# Substitutions in a minibinder against a cytidine deaminase

The surface this binder covers on cytidine deaminase from Peptoniphilaceae is made mostly of loops, with a few helical turns alongside. It mixes aromatic rings with small polar side chains and exposed backbone. The binder is a helical protein of 87 residues.

Target sequence: MEIKDLIKLAIEAKKHSYSPYSKFKVGASVEMEDGSVYNGCNIENSAYSPTNCAERTAIFKAVSEGKRKIKKIAIVSDGENVFPCGVCRQVIREFEDDTKIIIANSVDDYKIYSFEEMLPHSFHLI

Starting binder: HSSRERRIMRRIVRRIEELLRNNGSDPFELDVLLEQLADRLLARLRRRGRDTYDLIKRKYKIKYAIRQMKYEDAERMLREVAREYRV

A model of the two together, with the target as the first chain:
């Protein structure tokens, strides 16, 4: 799937966000190595700790169907340049295999990162 | 017990501040500590019959500030929470 098409799916997924506490919507679309695609949105919780990021929602759908290796993941939100949280970085790491991480503001405004660029000791945006 | 909990929370806050000042250098630890702090404060509020809605909103705002790499904003919001909730 083309990167822009994956971003479009993430934008559609974002519309289903359950974010009554933050009002901050996040969408994600993951393409697995076999070409299958799974979508997710953030799902907030009043107890906080049961919260699920859009990234985990999409990845866990894929893994629950027996998929294991992430080819690409697109993340889009109500904000700009929204990166995976630390927990979601760990989840991506578990299934990472030369994965492209797309941080998208729109279908025409995005950047592509390797997972290594997301590691704490190698990650420098400032 | 009550003073022990405050000491634990203050230690968590100081470690979070350290990570934020170092540009979020350990994202996993940062997330875990923020969750631990929130869980402890929510438990305290619930035991005292106090509303939890404001704290939950502020925790999510700190989360999304961090996800946008706005570490100074996140630190300012964390300090405000710590002050207002007597950490």
């Amino acid at each position: 799937m083309e990167i822009k098409d994956l971003i479009k799916l993430a934008i559609e997924a974002k519309k289903h966000s359950y974010s009554p506490y933050s009002k901050f919507k996040v969408g994600a679309s993951v393409e697995m190595e076999d070409g299958s695609v799974y979508n997710g949105c953030n799902i907030e919780n009043s107890a906080y700790s049961p919260t699920n990021c859009a990234e985990r929602t999409a990845i866990f759908k894929a893994v629950s169907e027996g998929k294991r290796k992430i080819k690409k993941i697109a993340i889009v939100s109500d904000g700009e340049n929204v990166f995976p949280c630390g927990v979601c970085r760990q989840v991506i790491r578990e299934f990472e295999d030369d994965t492209k991480i797309i941080i998208a503001n729109s279908v025409d405004d995005y950047k592509i990162y390797s997972f290594e660029e997301m590691l704490p000791h190698s990650f420098h945006l400032i | 017990h009550s003073s022990r909990e405050r000491r634990i929370m203050r230690r968590i806050v100081r470690r979070i501040e350290e990570l934020l000042r170092n540009n979020g250098s350990d994202p996993f630890e940062l997330d875990v500590l923020l969750e631990q702090l929130a869980d402890r404060l929510l438990a305290r509020l619930r035991r005292r019959g106090r509303d939890t809605y404001d704290l939950i909103k502020r925790k999510y705002k700190i989360k999304y500030a961090i996800r946008q790499m706005k570490y100074e904003d996140a630190e300012r919001m964390l300090r405000e929470v710590a002050r207002e909730y007597r950490v």

All structures and changes in binding described here are computed, and none is confirmed by measurement.

At the start, binder helix 2 lies along the target from Ser49 to Gln90, while helix 3 spans the target's Tyr21, Tyr48 and Phe83. Each round makes substitutions in the template, meaning the best design so far, and is compared with it. Substituted residues always belong to the binder.

## Round 1: Glu35Met and Lys57Ser

What do Glu35Met and Lys57Ser do to binding?

Result: They are predicted to enhance it, and this variant becomes the template.

In helix 2, Glu35 rests against target Ser49; methionine keeps that contact and also reaches target Tyr48, whose ring suits a nonpolar neighbour. In helix 3, Lys57 lies against target Tyr21, whereas the small serine hydrogen-bonds to its backbone. Binder Tyr53 and Tyr64 also gain hydrogen bonds, to the target's Pro20 backbone and Glu44 respectively. Either substitution could be responsible.

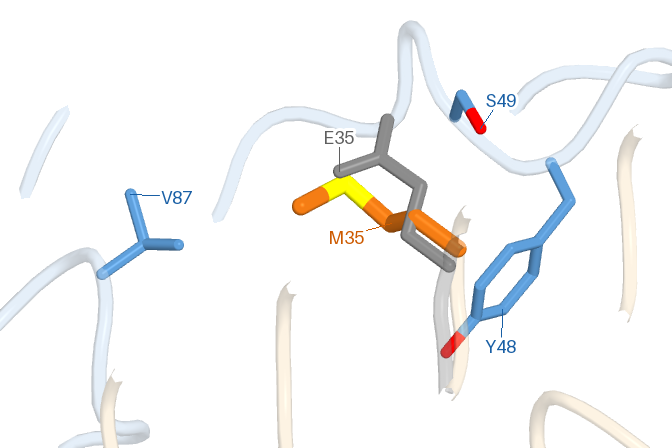
Glu35Met beside target Tyr48, Ser49 and Val87, with the old side chain gray, the new one orange and target residues blue. Throughout, dashed lines are the polar contacts of just the one model drawn; a bond that most other predictions lack is treated as absent in the text.

## Round 2: Ile56Leu

Is binding worse or better with Ile56Leu?

Result: Much worse, by prediction.

Ile56, in helix 3, sits against target Tyr21 and Ser46. Leucine keeps these contacts and adds target Tyr48. Over in helix 2, binder Phe28 trades target Val87 for Arg89 and Phe123, and binder Asp31 leaves target Cys85. The differently branched side chain may disturb the seating of that helix, but the local contacts do not explain so large a loss.

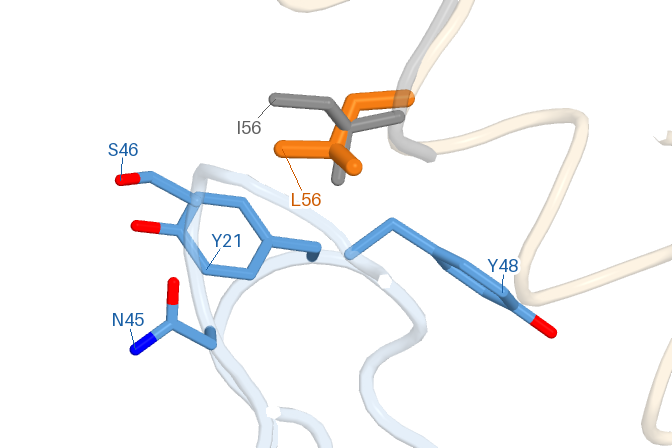
Ile56Leu among target Tyr21, Asn45, Ser46 and Tyr48.

## Round 3: Leu42Trp

Does Leu42Trp do anything to binding at all?

Result: Yes, it is predicted to weaken it.

Leu42, in helix 2, nestles against target Ala47. Tryptophan finds no lasting partner, the binder shifts, and binder Phe28 slips off target Gly86 and Val87. Leucine's particular fit here probably helps hold the helix in place.

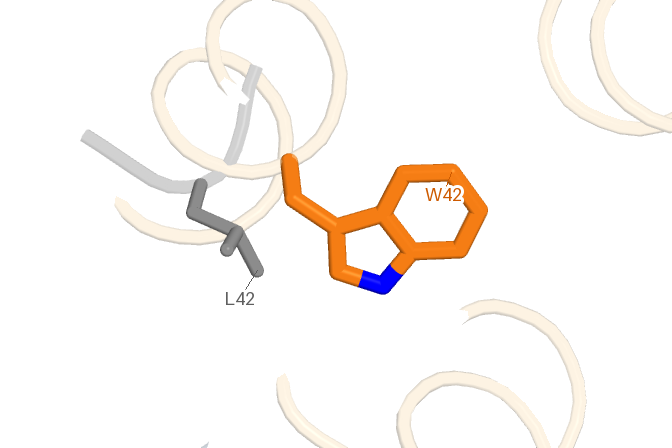
Leu42Trp, with the old binder laid onto the new pose and no target residue near enough to draw.

## Round 4: Arg50Ile and Tyr60Phe

How should the variant with Arg50Ile and Tyr60Phe rank against the template?

Result: Far below it in predicted binding.

Loop position 50 has no stable target contact with either side chain. Tyr60, in helix 3, is surrounded by target Tyr21, Ser22, Glu44, Tyr48 and Thr51. Phenylalanine keeps that packing but loses the hydrogen bonds to the target's Asn45 backbone and Thr51, and the binder moves. The missing hydroxyl is the likelier cause, although Arg50Ile could act through the binder's fold.

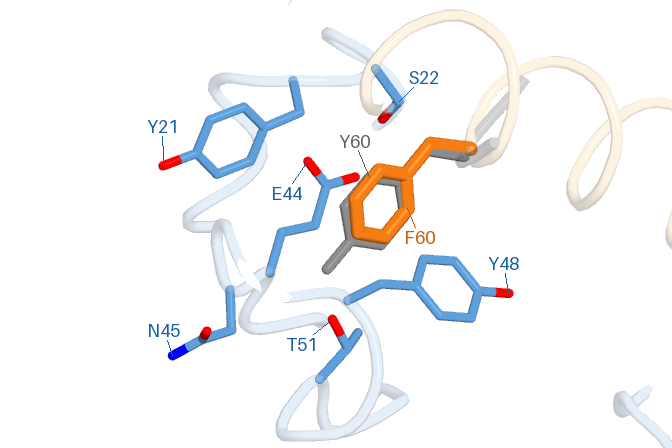
Tyr60Phe among target Tyr21, Ser22, Glu44, Asn45, Tyr48 and Thr51.

## Round 5: Asp31Gly and Leu42Phe

Does the variant with Asp31Gly and Leu42Phe hold the target more tightly?

Result: Seemingly not; its modelled grip loosens.

Asp31, in helix 2, hydrogen-bonds to the backbone of target Gly86 and Val87, at the start of a helix, where a carboxylate is typically welcome. Glycine offers no side chain and tends to destabilize helices. Phe42 also loses leucine's contact with target Ala47, and the binder repositions. Either loss could matter.

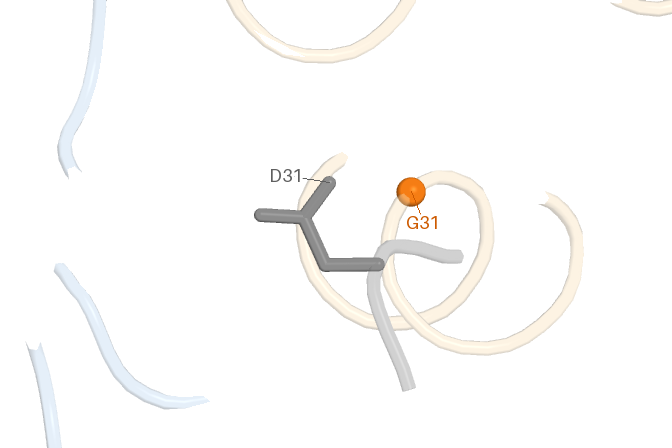
Asp31Gly, with the old binder laid onto the new pose and no target residue within drawing range.

## Round 6: Ser25Leu and Lys61Arg

Which direction does binding move with Ser25Leu and Lys61Arg?

Result: Nowhere; the prediction stays about flat, and the template is kept.

Ser25, in a loop, only grazes target Pro120, while leucine leans on target His121. In helix 3, Lys61 brushes target Ser22 and arginine brushes target Tyr21. These look like minor changes at the rim.

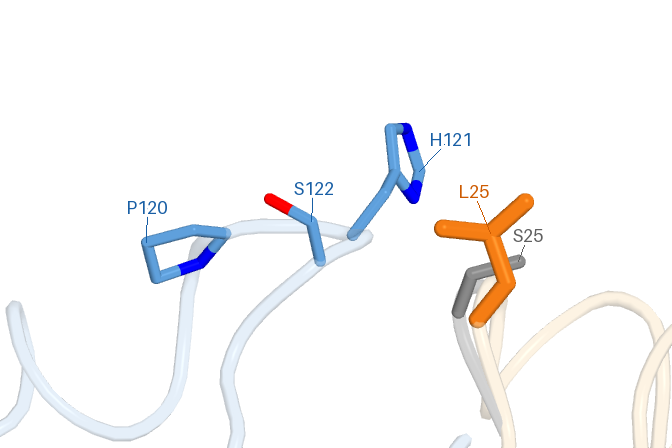
Ser25Leu near target Pro120, His121 and Ser122.

## Round 7: Ile56Leu, Lys59Arg and Lys61Leu

What effect do Ile56Leu, Lys59Arg and Lys61Leu have on binding?

Result: They enhance predicted binding, and all three enter the template.

Leu56 again adds target Tyr48 to its partners. Further along helix 3, Arg59 keeps lysine's packing on that tyrosine and adds a hydrogen bond, while Leu61 settles against target Ser22, which lysine only skimmed. Since Ile56Leu alone fares badly, its effect apparently depends on its neighbours. Which companion makes the difference is unresolved.

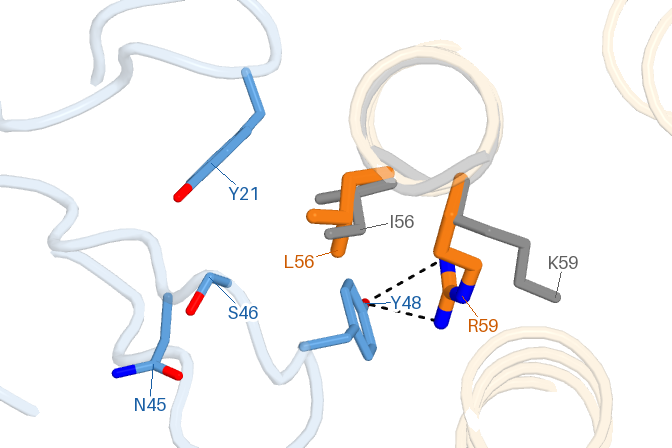
Ile56Leu and Lys59Arg with target Tyr21, Asn45, Ser46 and Tyr48.

## Round 8: Ser25Thr, Pro27Ala and Leu42Thr

Do Ser25Thr, Pro27Ala and Leu42Thr make binding worse or better?

Result: Worse, according to the computation.

Thr25 picks up target His121. Pro27, early in helix 2, touches target Arg89 and Pro120, but alanine keeps only Arg89. Thr42 loses target Ala47, so a smaller residue misses this contact just as the larger ones do. Reduced nonpolar packing along helix 2 is a plausible cause.

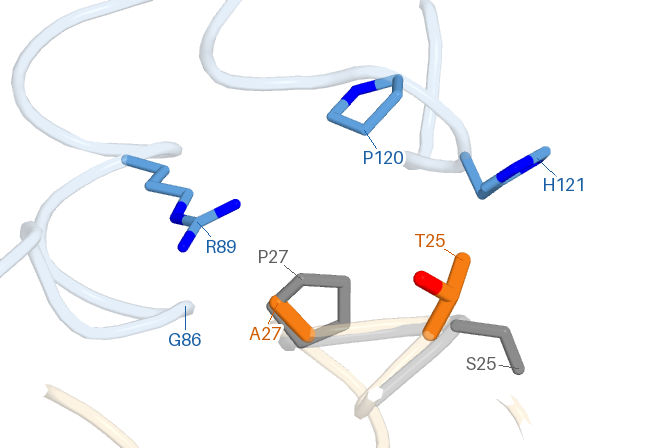
Pro27Ala and Ser25Thr near target Gly86, Arg89, Pro120 and His121.

## Round 9: Tyr60Asp and Asp73Glu

Do Tyr60Asp and Asp73Glu affect binding at all?

Result: Yes, predicted binding weakens sharply.

The variant cannot be placed reliably on the target, so its contacts are unknown. Asp73, in helix 4, has no regular target partner in the template. Suspicion therefore falls on Tyr60Asp, which removes a well-packed ring and would put a negative charge near target Glu44.

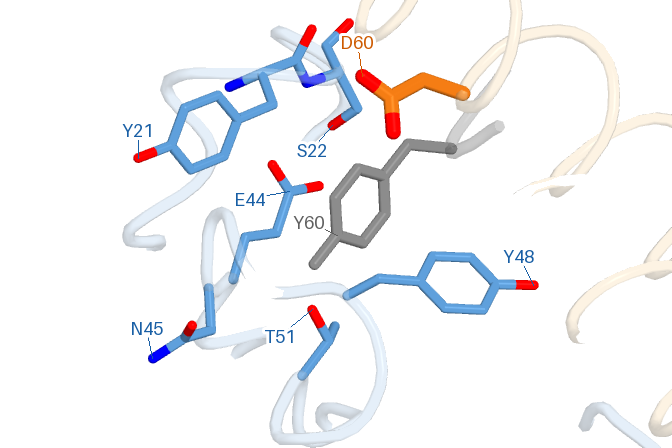
Tyr60Asp with target Tyr21, Ser22, Glu44, Asn45, Tyr48 and Thr51.

## Round 10: Phe28Met, Leu42Met and Gln68Met

Where does the variant with Phe28Met, Leu42Met and Gln68Met rank against the template?

Result: Far below it in computed binding.

Phe28 covers target Val87 and Gln90, whereas the flexible methionine lies against target Arg89. Met42 misses target Ala47. At the end of helix 3, Met68 gains packing on target Phe24 and Gly79 but gives up glutamine's hydrogen bond to the target's Glu80 backbone. The binder shifts, and its Asp31 exchanges its backbone hydrogen bonds for a salt bridge with target Arg89. Helix 2 seems to lose its footing, though no single substitution can be blamed.

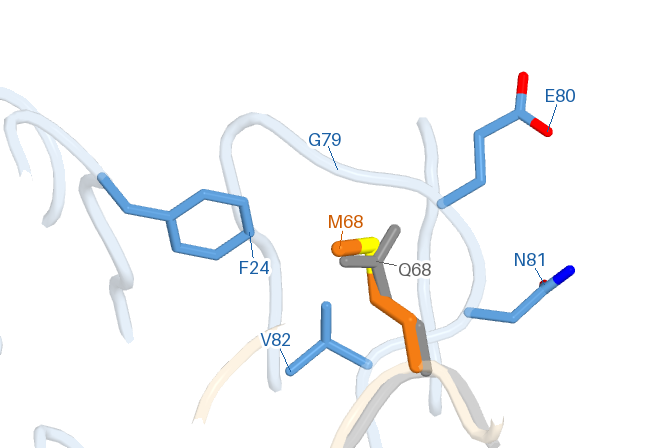
Gln68Met among target Phe24, Gly79, Glu80, Asn81 and Val82.

## Round 11: Arg59His, Tyr64Asn and Gln68Asn

Do Arg59His, Tyr64Asn and Gln68Asn tighten the hold on the target?

Result: Seemingly not; the predicted grip stays similar, and the template stands.

His59 packs against target Tyr48 without arginine's hydrogen bond. Asn64, in helix 3, keeps target Phe24 but loses tyrosine's contact with target Ser22 and its bond to target Asn42. Asn68 retains the bond to the target's Glu80 backbone and adds one to the Asn81 backbone. Gains may offset losses, or these positions may simply be tolerant.

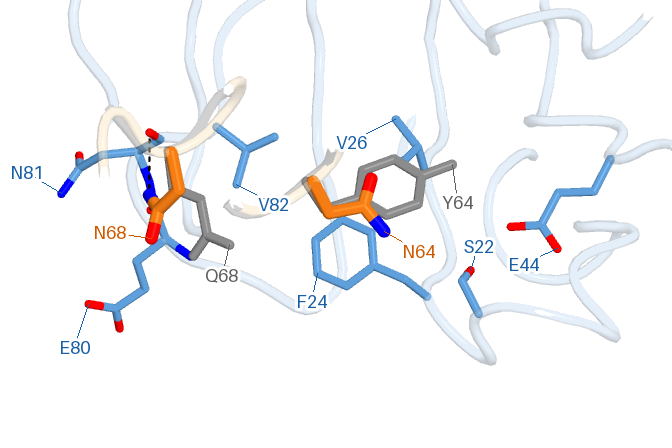
Gln68Asn and Tyr64Asn near target Ser22, Phe24, Glu44, Glu80, Asn81 and Val82.

## Round 12: Ser25Asn and Leu42Phe

Which way does binding move with Ser25Asn and Leu42Phe?

Result: Downward, in the prediction.

Asn25 loses serine's faint touch on target Pro120, and Phe42 again fails to meet target Ala47. The binder changes position, taking its Phe28 off target Val87 and Gln90. The resemblance to Leu42Trp points toward position 42.

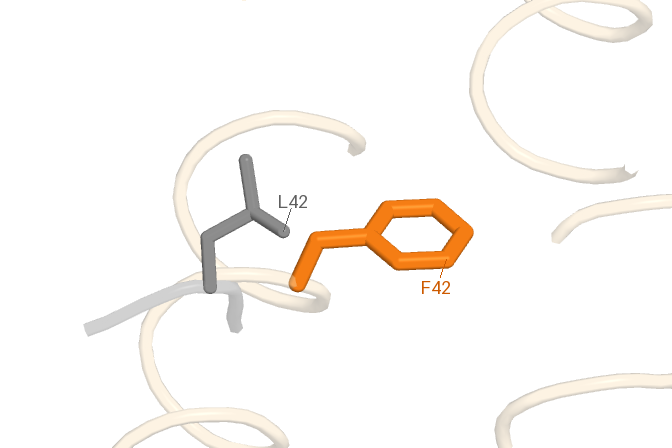
Leu42Phe, with the old binder laid onto the new pose and no target residue close enough to show.

## Round 13: Ser25Val, Leu56Asn and Tyr64His

What do Ser25Val, Leu56Asn and Tyr64His do to binding?

Result: They are expected to impair it severely.

Val25 just brushes target His121. Asn56 hydrogen-bonds to the target's Ser46 backbone but loses target Tyr48, and His64 keeps only target Phe24. Binder Lys63 also comes near the like-charged target Arg56. Asn64 has similar losses in a neutral variant, so the stronger suspect is the polar Asn56, in a spot flanked by aromatic rings.

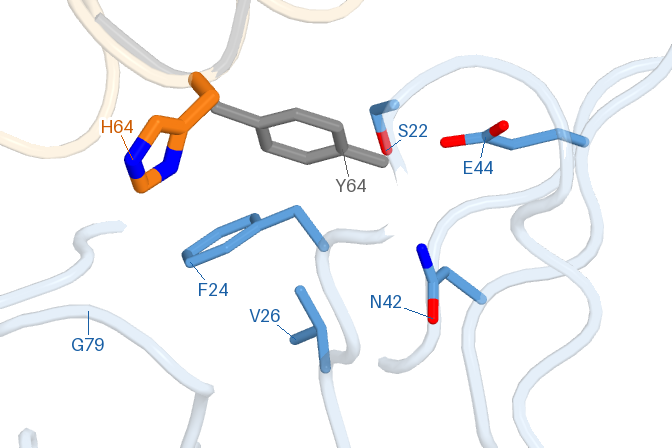
Tyr64His near target Ser22, Phe24, Asn42 and Glu44.

## Round 14: Lys63Glu and Arg67Lys

Is binding worse or better with Lys63Glu and Arg67Lys?

Result: Far worse, as modelled.

No dependable binding position emerges. In the template, Arg67 of helix 3 forms a salt bridge with target Glu55, packs against target Val82 and Cys85, and hydrogen-bonds to the target's Phe83 backbone. Lysine keeps the charge but has less reach and fewer hydrogen-bond donors. Lys63 only skims target Tyr48, Cys53 and Cys85, yet a glutamate there could be repelled by target Glu55. Either change might be responsible.

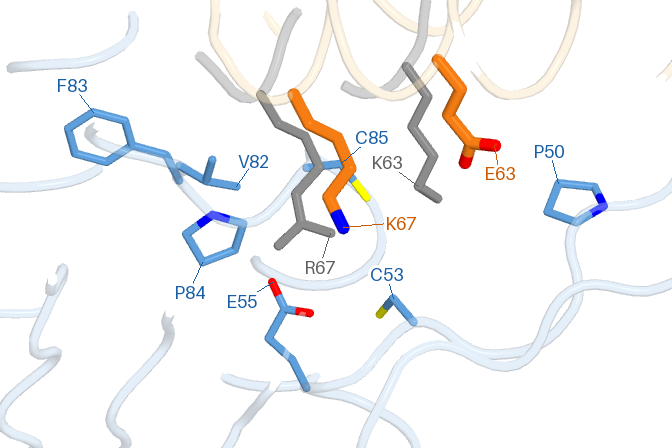
Arg67Lys and Lys63Glu near target Cys53, Glu55, Val82, Phe83 and Cys85.

## Round 15: Arg59Leu

Does Arg59Leu do anything to binding?

Result: Yes, it strengthens predicted binding, and the variant becomes the template.

Leucine gives up arginine's hydrogen bond to target Tyr48 but still packs against it. Binder Leu34 now meets the same tyrosine, and binder Ser25 reaches target Phe123. This substitution is made alone, so the gain is its own. It probably comes from a snugger nonpolar enclosure of the ring.

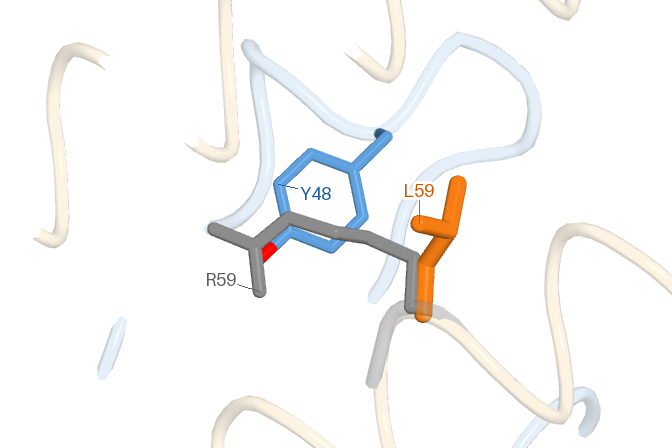
Arg59Leu beside target Tyr48.

## Round 16: Leu56Ile, Leu59Phe and Arg67Asn

How does the variant with Leu56Ile, Leu59Phe and Arg67Asn rank against the template?

Result: Below it in predicted binding.

Ile56 loses target Tyr48, while Phe59 stays against it. Asn67 keeps the backbone-to-backbone bond with target Phe83 and the contact with target Cys85, but loses arginine's other interactions, including the salt bridge to target Glu55. That loss is a plausible cause, though it is not tested alone.

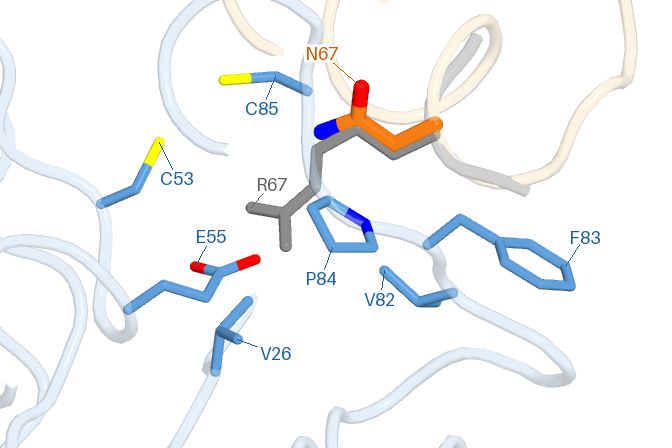
Arg67Asn near target Glu55, Val82, Phe83 and Cys85.

## The final design

The best design is the template from round 15, carrying Glu35Met, Ile56Leu, Lys57Ser, Lys59Leu and Lys61Leu. It is predicted to bind far better than the starting design, with a confidently modelled interface.

Final binder: HSSRERRIMRRIVRRIEELLRNNGSDPFELDVLLMQLADRLLARLRRRGRDTYDLLSRLYLIKYAIRQMKYEDAERMLREVAREYRV

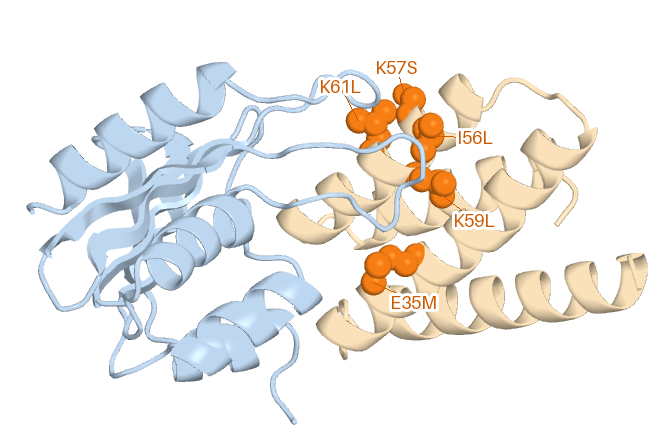
The final complex, with the target pale blue, the binder pale orange and side chains that differ from the start as orange spheres.

## What this target wants from a binder

The predictions favor nonpolar side chains around target Tyr48, supplied by binder Leu34, Met35, Ala38, Leu56 and Leu59, together with the ring of Tyr60. The clearest evidence is at position 59, where leucine outperforms a hydrogen-bonding arginine. Leu56 is favored only alongside changes at 59 and 61. Beside target Tyr21 and Ser22, the favored combination includes a small hydrogen-bonding Ser57 and a nonpolar Leu61.

The predictions also favor keeping the apparent anchors. In helix 3, these are Tyr60, with both its ring and its hydroxyl, and Arg67, reaching target Glu55 and the Phe83 backbone. In helix 2, they are the aromatic Phe28 over target Val87 and Gln90, the carboxylate of Asp31 at the target's Gly86 and Val87 backbone, and Leu42 against target Ala47. Of these, only Leu42 is tested alone. Binder positions 25, 64 and 68 appear to allow some variation.

The changes to avoid, on these predictions, are replacing binder Leu42 with anything tried here, larger or smaller, and probably a polar residue at 56 or an acidic one at 60 or 63. Even conservative swaps deserve caution at the anchors, since Tyr60Phe and Arg67Lys both appear in variants with much weaker predicted binding.